Student: The target is an ATP-dependent RNA helicase from Gammaproteobacteria, possibly just one domain of it. The site spans helices, strands and nearby loops, and the binder is a nanobody.

The target sequence is: MRPARQPLLPLAAEMATLCIDGGKKAKMRPGDILGALTGDIGLDGADIGKINVHPMHVYVAVRQAVAQKACKQLQNGKIKGKSCRVRLLK

The starting nanobody is: QLQLVESGGGLVQAGGSLRLSCTASGSTGNAGWFRQGPGKEREFVAYISSKGGSTYYADSVKGRFTISRDNAKNTLYLQMNSLKSEDTAVYYCAALDLGGFGLYVWGKGTRVTVSS

Predicted structure:
């Protein structure tokens, strides 16, 4: 094991990407996504990275360590009142 | 390690105005304001791109609130006009940490109370 000079953050270089169906066409904005993830969906805001909103999809970076939990919680949650298809990308 | 400190909260009469500030200890990317009212979940208020070219607002605050930023001062602002009792909440700023791991950092919040 090699401790870093800062706290070891293997997950800072190891992020996972969630793909959420919807995007701009579903009126999803970066703030809506971040708010929902940290509100009703219940993710820790410090585990969330860049949010990229495209016409039909949203990509959200999350720490790898929480990716499976985040995907499951998001699949069971709603964004802007609508259930969302979500998958974890490799 | 990036730190965000909100200020400017307080007690204000309905119809009044208040300006919130969020000062960062370093460079920030995309950023926004969020709030949590009594008995409610945290909700989106306003969001601004890293360079300030794009802004987004929750429907409940459009036309009343304005987000802005001064990147030379590492400061994010929320101008709140025409305040309503529904705006009573703890307001949080959040911003991507450009000097770190690309994760959002959150402030501890500033309380805004709007009295009738």
């Amino acid at each position: 094991m090699r401790p870093a000079r800062q706290p070891l953050l293997p997950l800072a270089a190891e992020m996972a990407t969630l793909c959420i169906d919807g995007g701009k066409k579903a009126k999803m904005r970066p703030g809506d996504i971040l708010g929902a993830l940290t509100g009703d969906i219940g993710l820790d805001g410090a585990d969330i990275g860049k949010i990229n909103v495209h016409p039909m999809h949203v990509y959200v970076a999350v720490r790898q360590a929480v990716a499976q939990k985040a995907c499951k919680q998001l699949q069971n949650g709603k964004i802007k009142g609508k259930s969302c298809r979500v998958r974890l990308l490799k | 390690q990036l730190q965000l400190v909100e200020s400017g909260g307080g007690l204000v009469q309905a119809g009044g105005s208040l300006r919130l500030s969020c000062t960062a200890s370093g460079s920030t990317g995309n950023a926004g304001w969020f709030r949590q009212g009594p008995g409610k979940e945290r909700e989106f208020v306003a969001y601004i791109s890293s360079k300030g070219g794009s802004t987004y607002y929750a429907d409940s605050v459009k036309g009343r609130f304005t987000i802005s930023r001064d990147n030379a001062k590492n400061t994010l602002y929320l101008q709140m006009n025409s305040l309503k009792s529904e705006d009573t909440a703890v307001y949080y700023c959040a911003a991507l940490d450009l000097g770190g791991f690309g994760l959002y950092v959150w402030g501890k919040g500033t309380r805004v109370t709007v009295s009738s």

How do they fit together?

Tutor: Every structure and outcome here comes from computation, and none from measurement. Numbering is sequential along each chain, without an antibody scheme. The binder's framework residues F34 and F44 lie against the target helix running through G31 and G35, while its third binding loop, CDR3, covers the target around I48 and G49. Each step is compared with the best design so far, the reference, beginning with the starting nanobody.

Student: How would L96S change the binder's engagement with the target?

Tutor: It is predicted to weaken engagement greatly. L96, early in CDR3, rests against the target's G49 and K50. With serine, no reliable pose emerges, perhaps because a small polar group cannot cover that strand as leucine does.

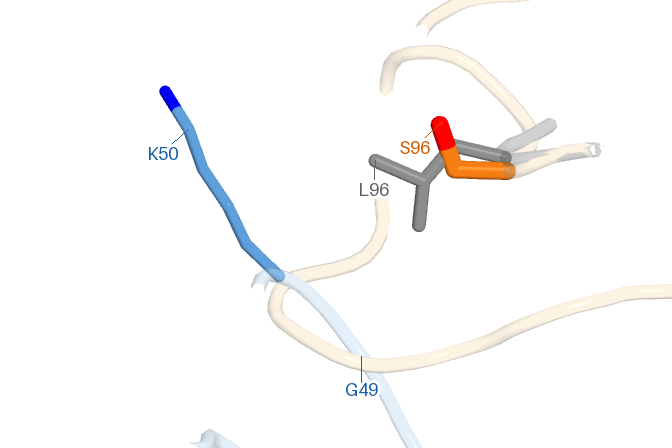
L96S is overlaid on the reference pose near target G49 and K50, with the old side chain gray, the new one orange and target residues blue. Throughout, dashed lines are the polar contacts of just the one model drawn; the description keeps to bonds found in a majority of the models.

Student: Do D97P and Y104T together hurt or help predicted binding?

Tutor: They hurt badly. In CDR3, D97 has no steady target contact, but Y104 nestles against the target's L34, I48 and G49 and forms a backbone-to-backbone hydrogen bond with I48. The variant cannot be placed with confidence. Losing the ring or constraining the loop with proline could each be responsible.

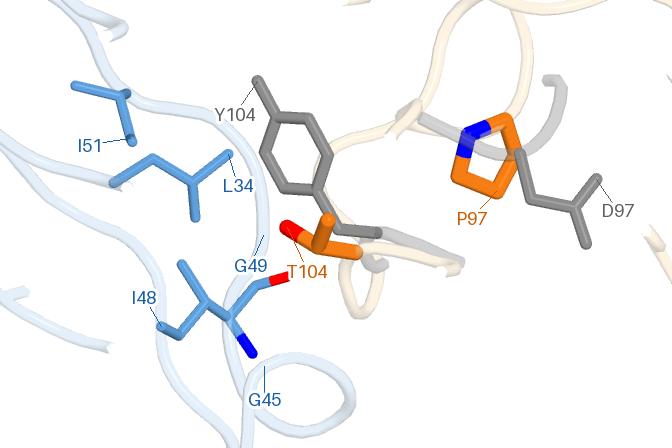
Y104T and D97P are overlaid on the reference pose near target L34, I48 and G49.

Student: Is Y47V expected to enhance or reduce affinity?

Tutor: It is expected to reduce it sharply. Y47, at the edge of CDR2, covers the target's P30 and G31, and the valine variant has no convincing pose. Glycine leaves the helix surface exposed, which probably suits a broad ring better than a short branch.

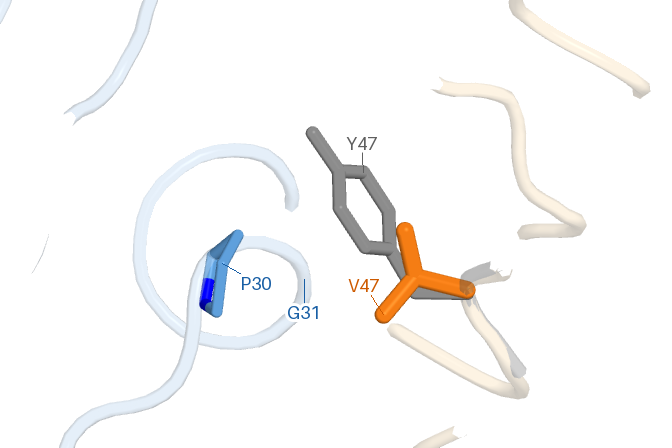
Y47V is overlaid on the reference pose beside target P30 and G31.

Student: Is binding impaired by L96Y?

Tutor: Yes, severely, in the prediction. Leucine's fit against target G49 and K50 gives way to an uncertain pose. Tyrosine offers plenty of surface, so the trouble may be its bulk or rigid shape.

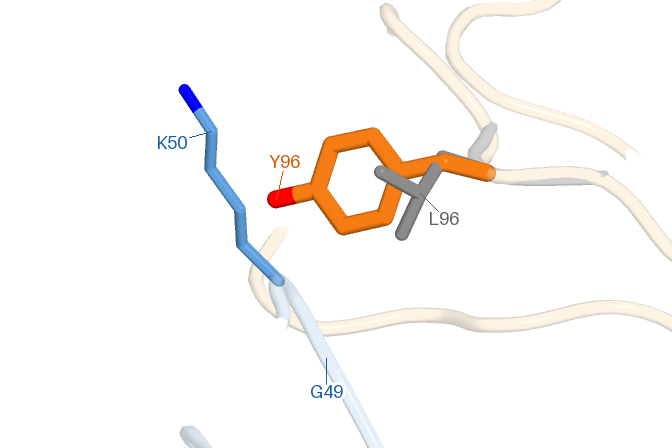
L96Y is overlaid on the reference pose beside target G49 and K50.

Student: Does Y104L weaken binding?

Tutor: Yes, predicted binding falls steeply. Tyrosine lies across target L34, I48 and G49, whereas leucine yields no dependable arrangement. Hydrophobicity alone seems insufficient here, and a flat aromatic face may matter.

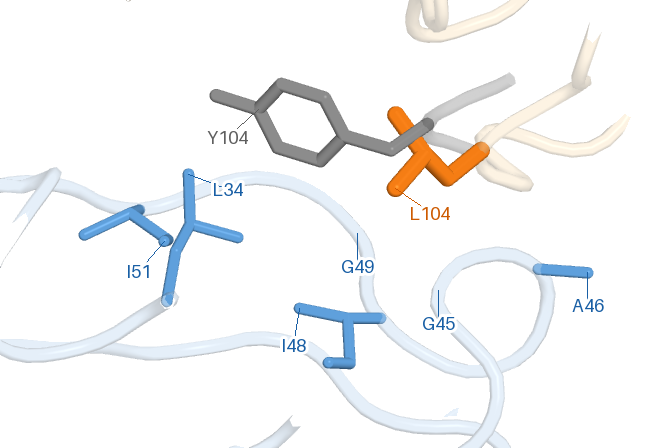
Y104L is shown with target L34, I48 and G49.

Student: How would F101L change engagement?

Tutor: It strengthens modelled engagement, and this variant becomes the reference. Phenylalanine, in the middle of CDR3, touches the target's A12, while leucine meets E14 instead. The smaller, more flexible side chain may settle more easily along the carbon portion of that glutamate.

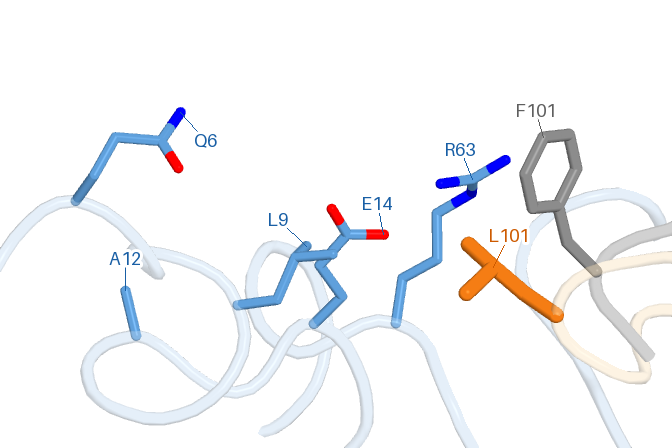
F101L is shown with target A12, E14 and their neighbors.

Student: With L101 in place, does Y104W hurt or help?

Tutor: It hurts predicted binding. Tryptophan keeps tyrosine's contacts with target L34, I48 and G49 and adds a hydrogen bond to the G49 backbone. However, the binder's L96 loses contact with target K50. The larger ring may disturb nearby packing by more than the new bond repays.

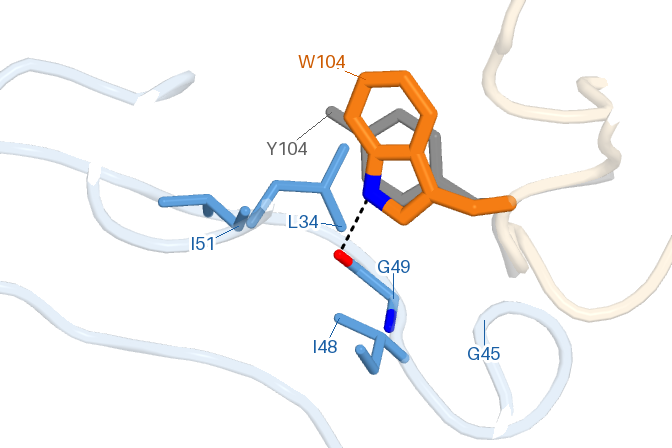
Y104W is shown with target L34, I48 and G49.

Student: Should we expect Y104T alone to raise or lower affinity?

Tutor: Expect it to be much lower. Tyrosine's seat on target L34, I48 and G49 is replaced by no trustworthy pose. So this swap is damaging even without D97P, plausibly because threonine is too small to span the patch.

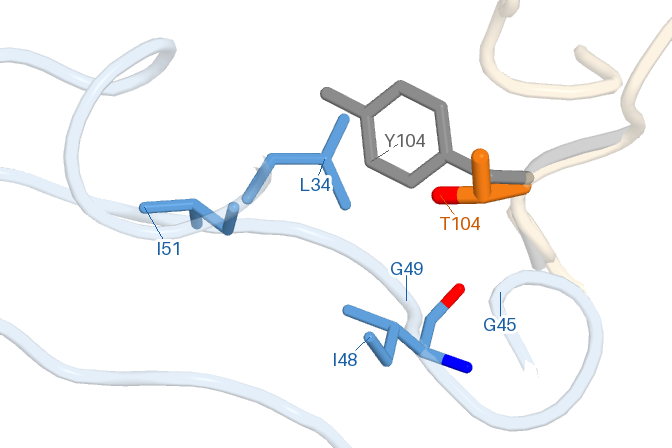
Y104T is overlaid on the reference pose near target L34, I48 and G49.

Student: Is binding impaired by Y104I?

Tutor: Yes, it is predicted to be heavily impaired, and the binder's placement becomes uncertain. Like leucine, isoleucine is nonpolar but lacks the flat face that tyrosine presents to target L34, I48 and G49. That supports the case for a ring.

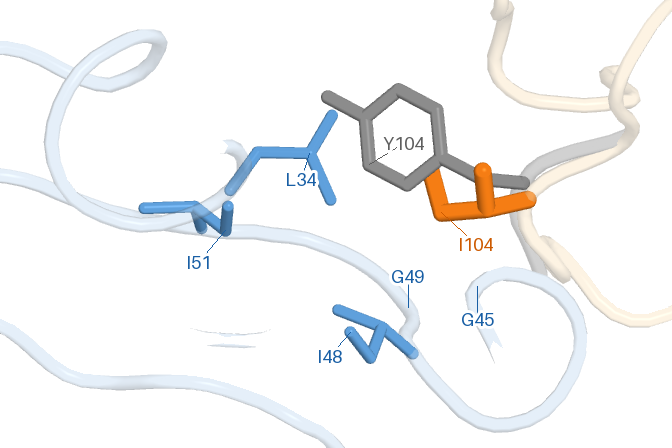
Y104I is overlaid on the reference pose near target L34, I48 and G49.

Student: Does L103P weaken binding?

Tutor: Yes, computed binding is far weaker. L103 in CDR3 sits among the target's M15, D47, I48 and R63, and no reliable complex emerges with proline. Proline has less reach and may also distort the backbone just before binder residue 104 pairs with the target.

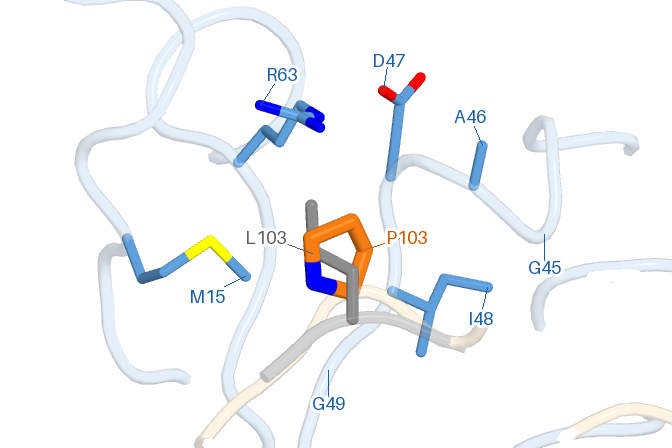
L103P is shown with target M15, D47, I48 and R63.

Student: What would L101K do to engagement?

Tutor: It weakens predicted engagement. Leucine leans on target E14. One might imagine lysine pairing with that glutamate, but its modelled position is near the target's R63. Lost packing and repulsion between positive charges are both plausible costs.

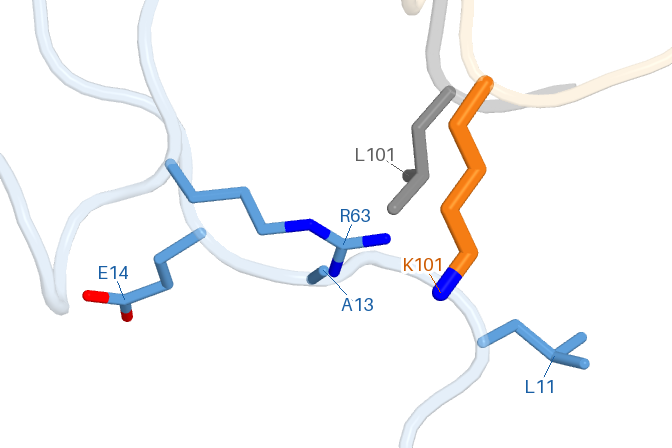
L101K is shown with target L11, A13, E14 and R63.

Student: Say whether L103K hurts or helps.

Tutor: It hurts predicted binding greatly, leaving no credible pose. Leucine's target partners, M15, D47, I48 and R63, include nonpolar side chains and an arginine. Burying a positive charge among them is probably costly, even with D47 nearby.

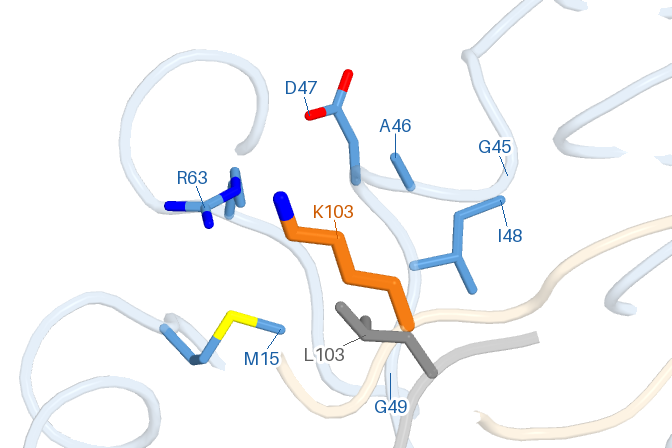
L103K is shown with target M15, D47, I48 and R63.

Student: Is the pair Y56G and L96Q expected to enhance or reduce affinity?

Tutor: It is expected to reduce it drastically. Y56, just after CDR2, rests on target R29 and P30, and L96 on target G49 and K50. The variant has no well-defined pose. One swap removes a ring and the other makes a nonpolar contact polar, but their effects cannot be separated.

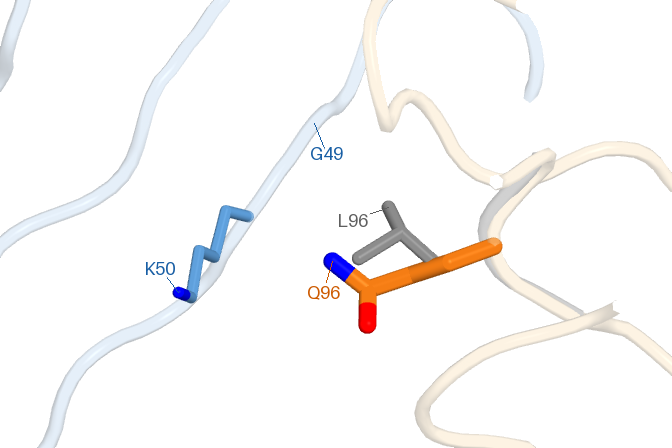
L96Q is overlaid on the reference pose beside target G49 and K50.

Student: Is binding impaired by G102E with Y104N?

Tutor: Yes, modelled binding suffers greatly, and the pose is unresolved. The binder's G102 only grazes target G49 and K50, where glutamate might crowd the loop despite the attractive charge. Asparagine removes the ring lying on target L34, I48 and G49. Either swap or both could explain the loss.

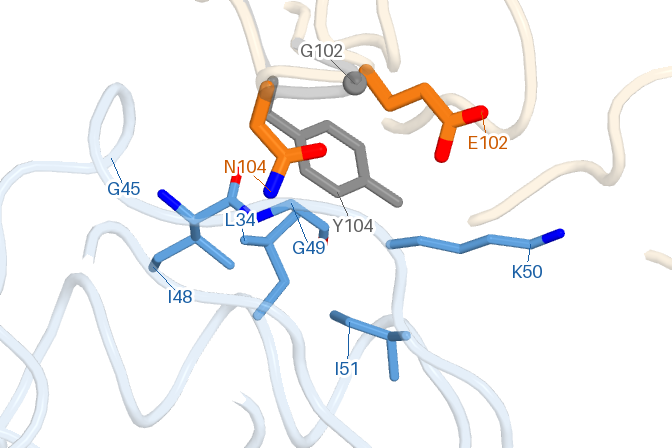
Y104N and G102E are overlaid on the reference pose near target L34, I48, G49 and K50.

Student: Does L96E weaken binding?

Tutor: Yes, by a wide margin in the prediction. Glutamate could in principle pair with target K50, but no dependable pose replaces leucine's packing on G49 and K50. Taken with serine and tyrosine, this suggests a preference for a medium-sized nonpolar side chain.

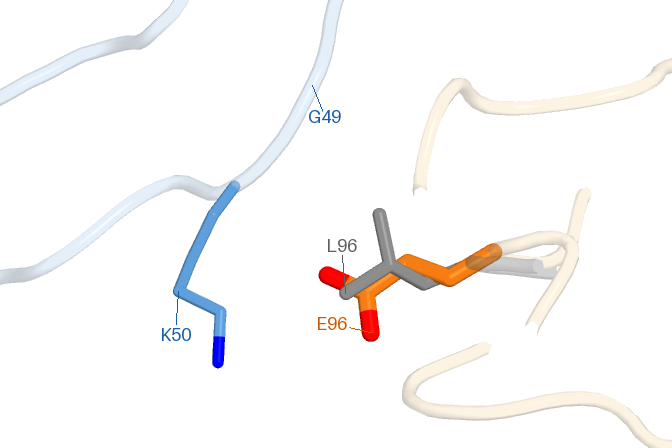
L96E is shown with target G49 and K50.

Student: How would N30D and G100P together change engagement?

Tutor: They strengthen predicted engagement, and both join L101 in the reference. Neither original residue touches the target steadily. Now D30, in CDR1, forms a salt bridge with target K50, while P100 still has no steady contact but may stiffen CDR3 in a useful shape. The binder's Y56 also gains a hydrogen bond to the backbone of target G31. Since the swaps arrive together, neither can take the credit alone.

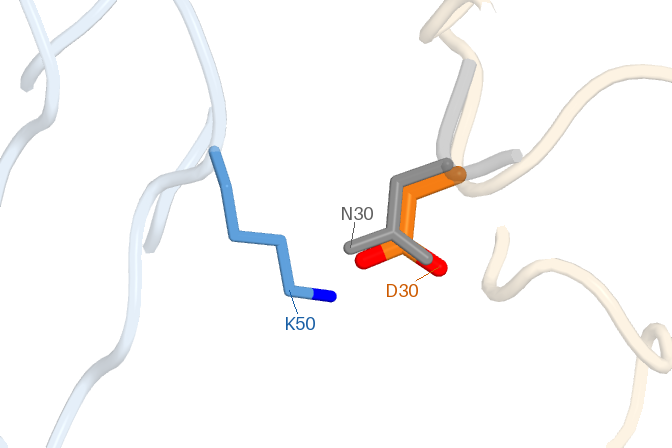
N30D is shown with target K50.

Student: Does Y56L hurt or help?

Tutor: It hurts computed binding badly. Tyrosine lies against target R29 and P30 and hydrogen-bonds to the G31 backbone, whereas leucine keeps only the R29 contact. The binder's Y104 also loses its packing against target I48. Tyrosine's ring and hydroxyl probably help seat the wider interface.

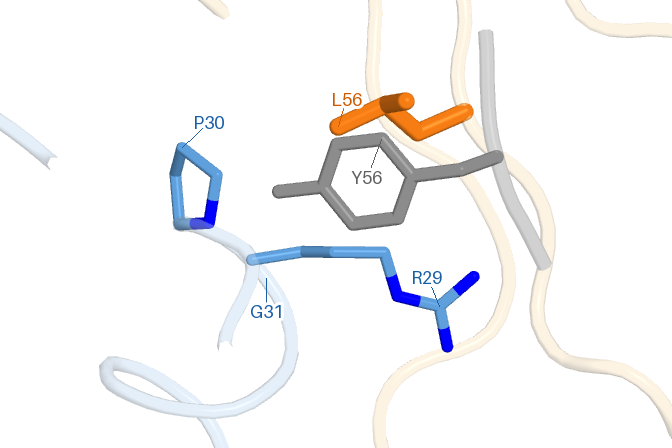
Y56L is shown with target R29, P30 and G31.

Student: On the reference carrying D30 and P100, is Y104W expected to enhance or reduce affinity?

Tutor: It is expected to enhance it, so W104 enters the reference. Tryptophan again keeps the packing on target L34, I48 and G49 and the backbone pairing with I48, and adds a hydrogen bond to the G49 backbone. Elsewhere, binder D30 loses its salt bridge to K50, Y56 its contact with target P30, and L96 its contact with target G49.

The same swap lowers predicted affinity without D30 and P100, so its value depends on its surroundings. Perhaps the altered loop accommodates the larger ring, but the contacts alone don't explain the reversal.

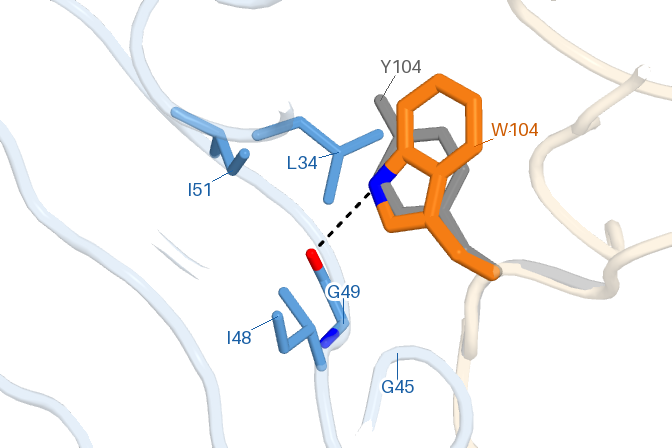
Y104W is shown with target L34, G45, I48, G49 and I51.

Student: Is binding impaired by W104N?

Tutor: Yes, predicted binding is far poorer, and tryptophan stays. Asparagine preserves the backbone pairing with target I48 and hydrogen-bonds to the backbones of I48 and G49. But the packing on L34, I48 and G49 disappears, and binder L101 loses target E14. Hydrogen bonds apparently cannot substitute for the ring's surface.

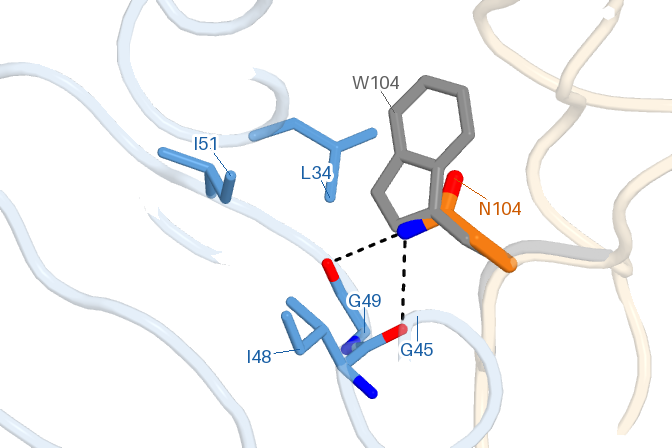
W104N is shown with target L34, I48 and G49.

Student: Which design ranks best overall?

Tutor: The one carrying N30D, G100P, F101L and Y104W. Its predicted binding is far better than the starting nanobody's, and its interface is modelled with confidence.

Its sequence is: QLQLVESGGGLVQAGGSLRLSCTASGSTGDAGWFRQGPGKEREFVAYISSKGGSTYYADSVKGRFTISRDNAKNTLYLQMNSLKSEDTAVYYCAALDLGPLGLWVWGKGTRVTVSS

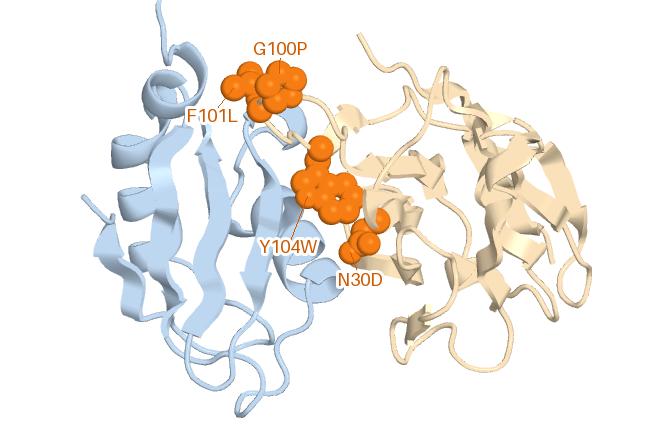
The whole final complex is shown with the target pale blue, the binder pale orange and the side chains that differ from the start as orange spheres.

Student: So what does this target want from a binder?

Tutor: The predictions favor aromatic side chains over its exposed glycines and their neighbors. Binder position 104 needs a ring on target L34, I48 and G49, with tryptophan beating tyrosine only when D30 and P100 are present. Tyrosine is favored at binder positions 47 and 56, facing the target stretch from R29 to G31. The binder's F34, F44 and W106 extend that aromatic surface, though no step tests them.

In CDR3, they favor leucine at 101, against target L11, E14 and M15, and at 103, against M15 and R63. Leucine also outranks every alternative tried at 96, although it has no steady target contact in the final complex. D30 and P100 are favored as a pair. In that complex, P100 touches target L11, and binder G102 pairs its backbone with that of target K50.

They argue against lysine at 101 or 103, proline at 103, polar or bulky replacements at 96, and giving up the rings at 47, 56 or 104, even in exchange for hydrogen bonds.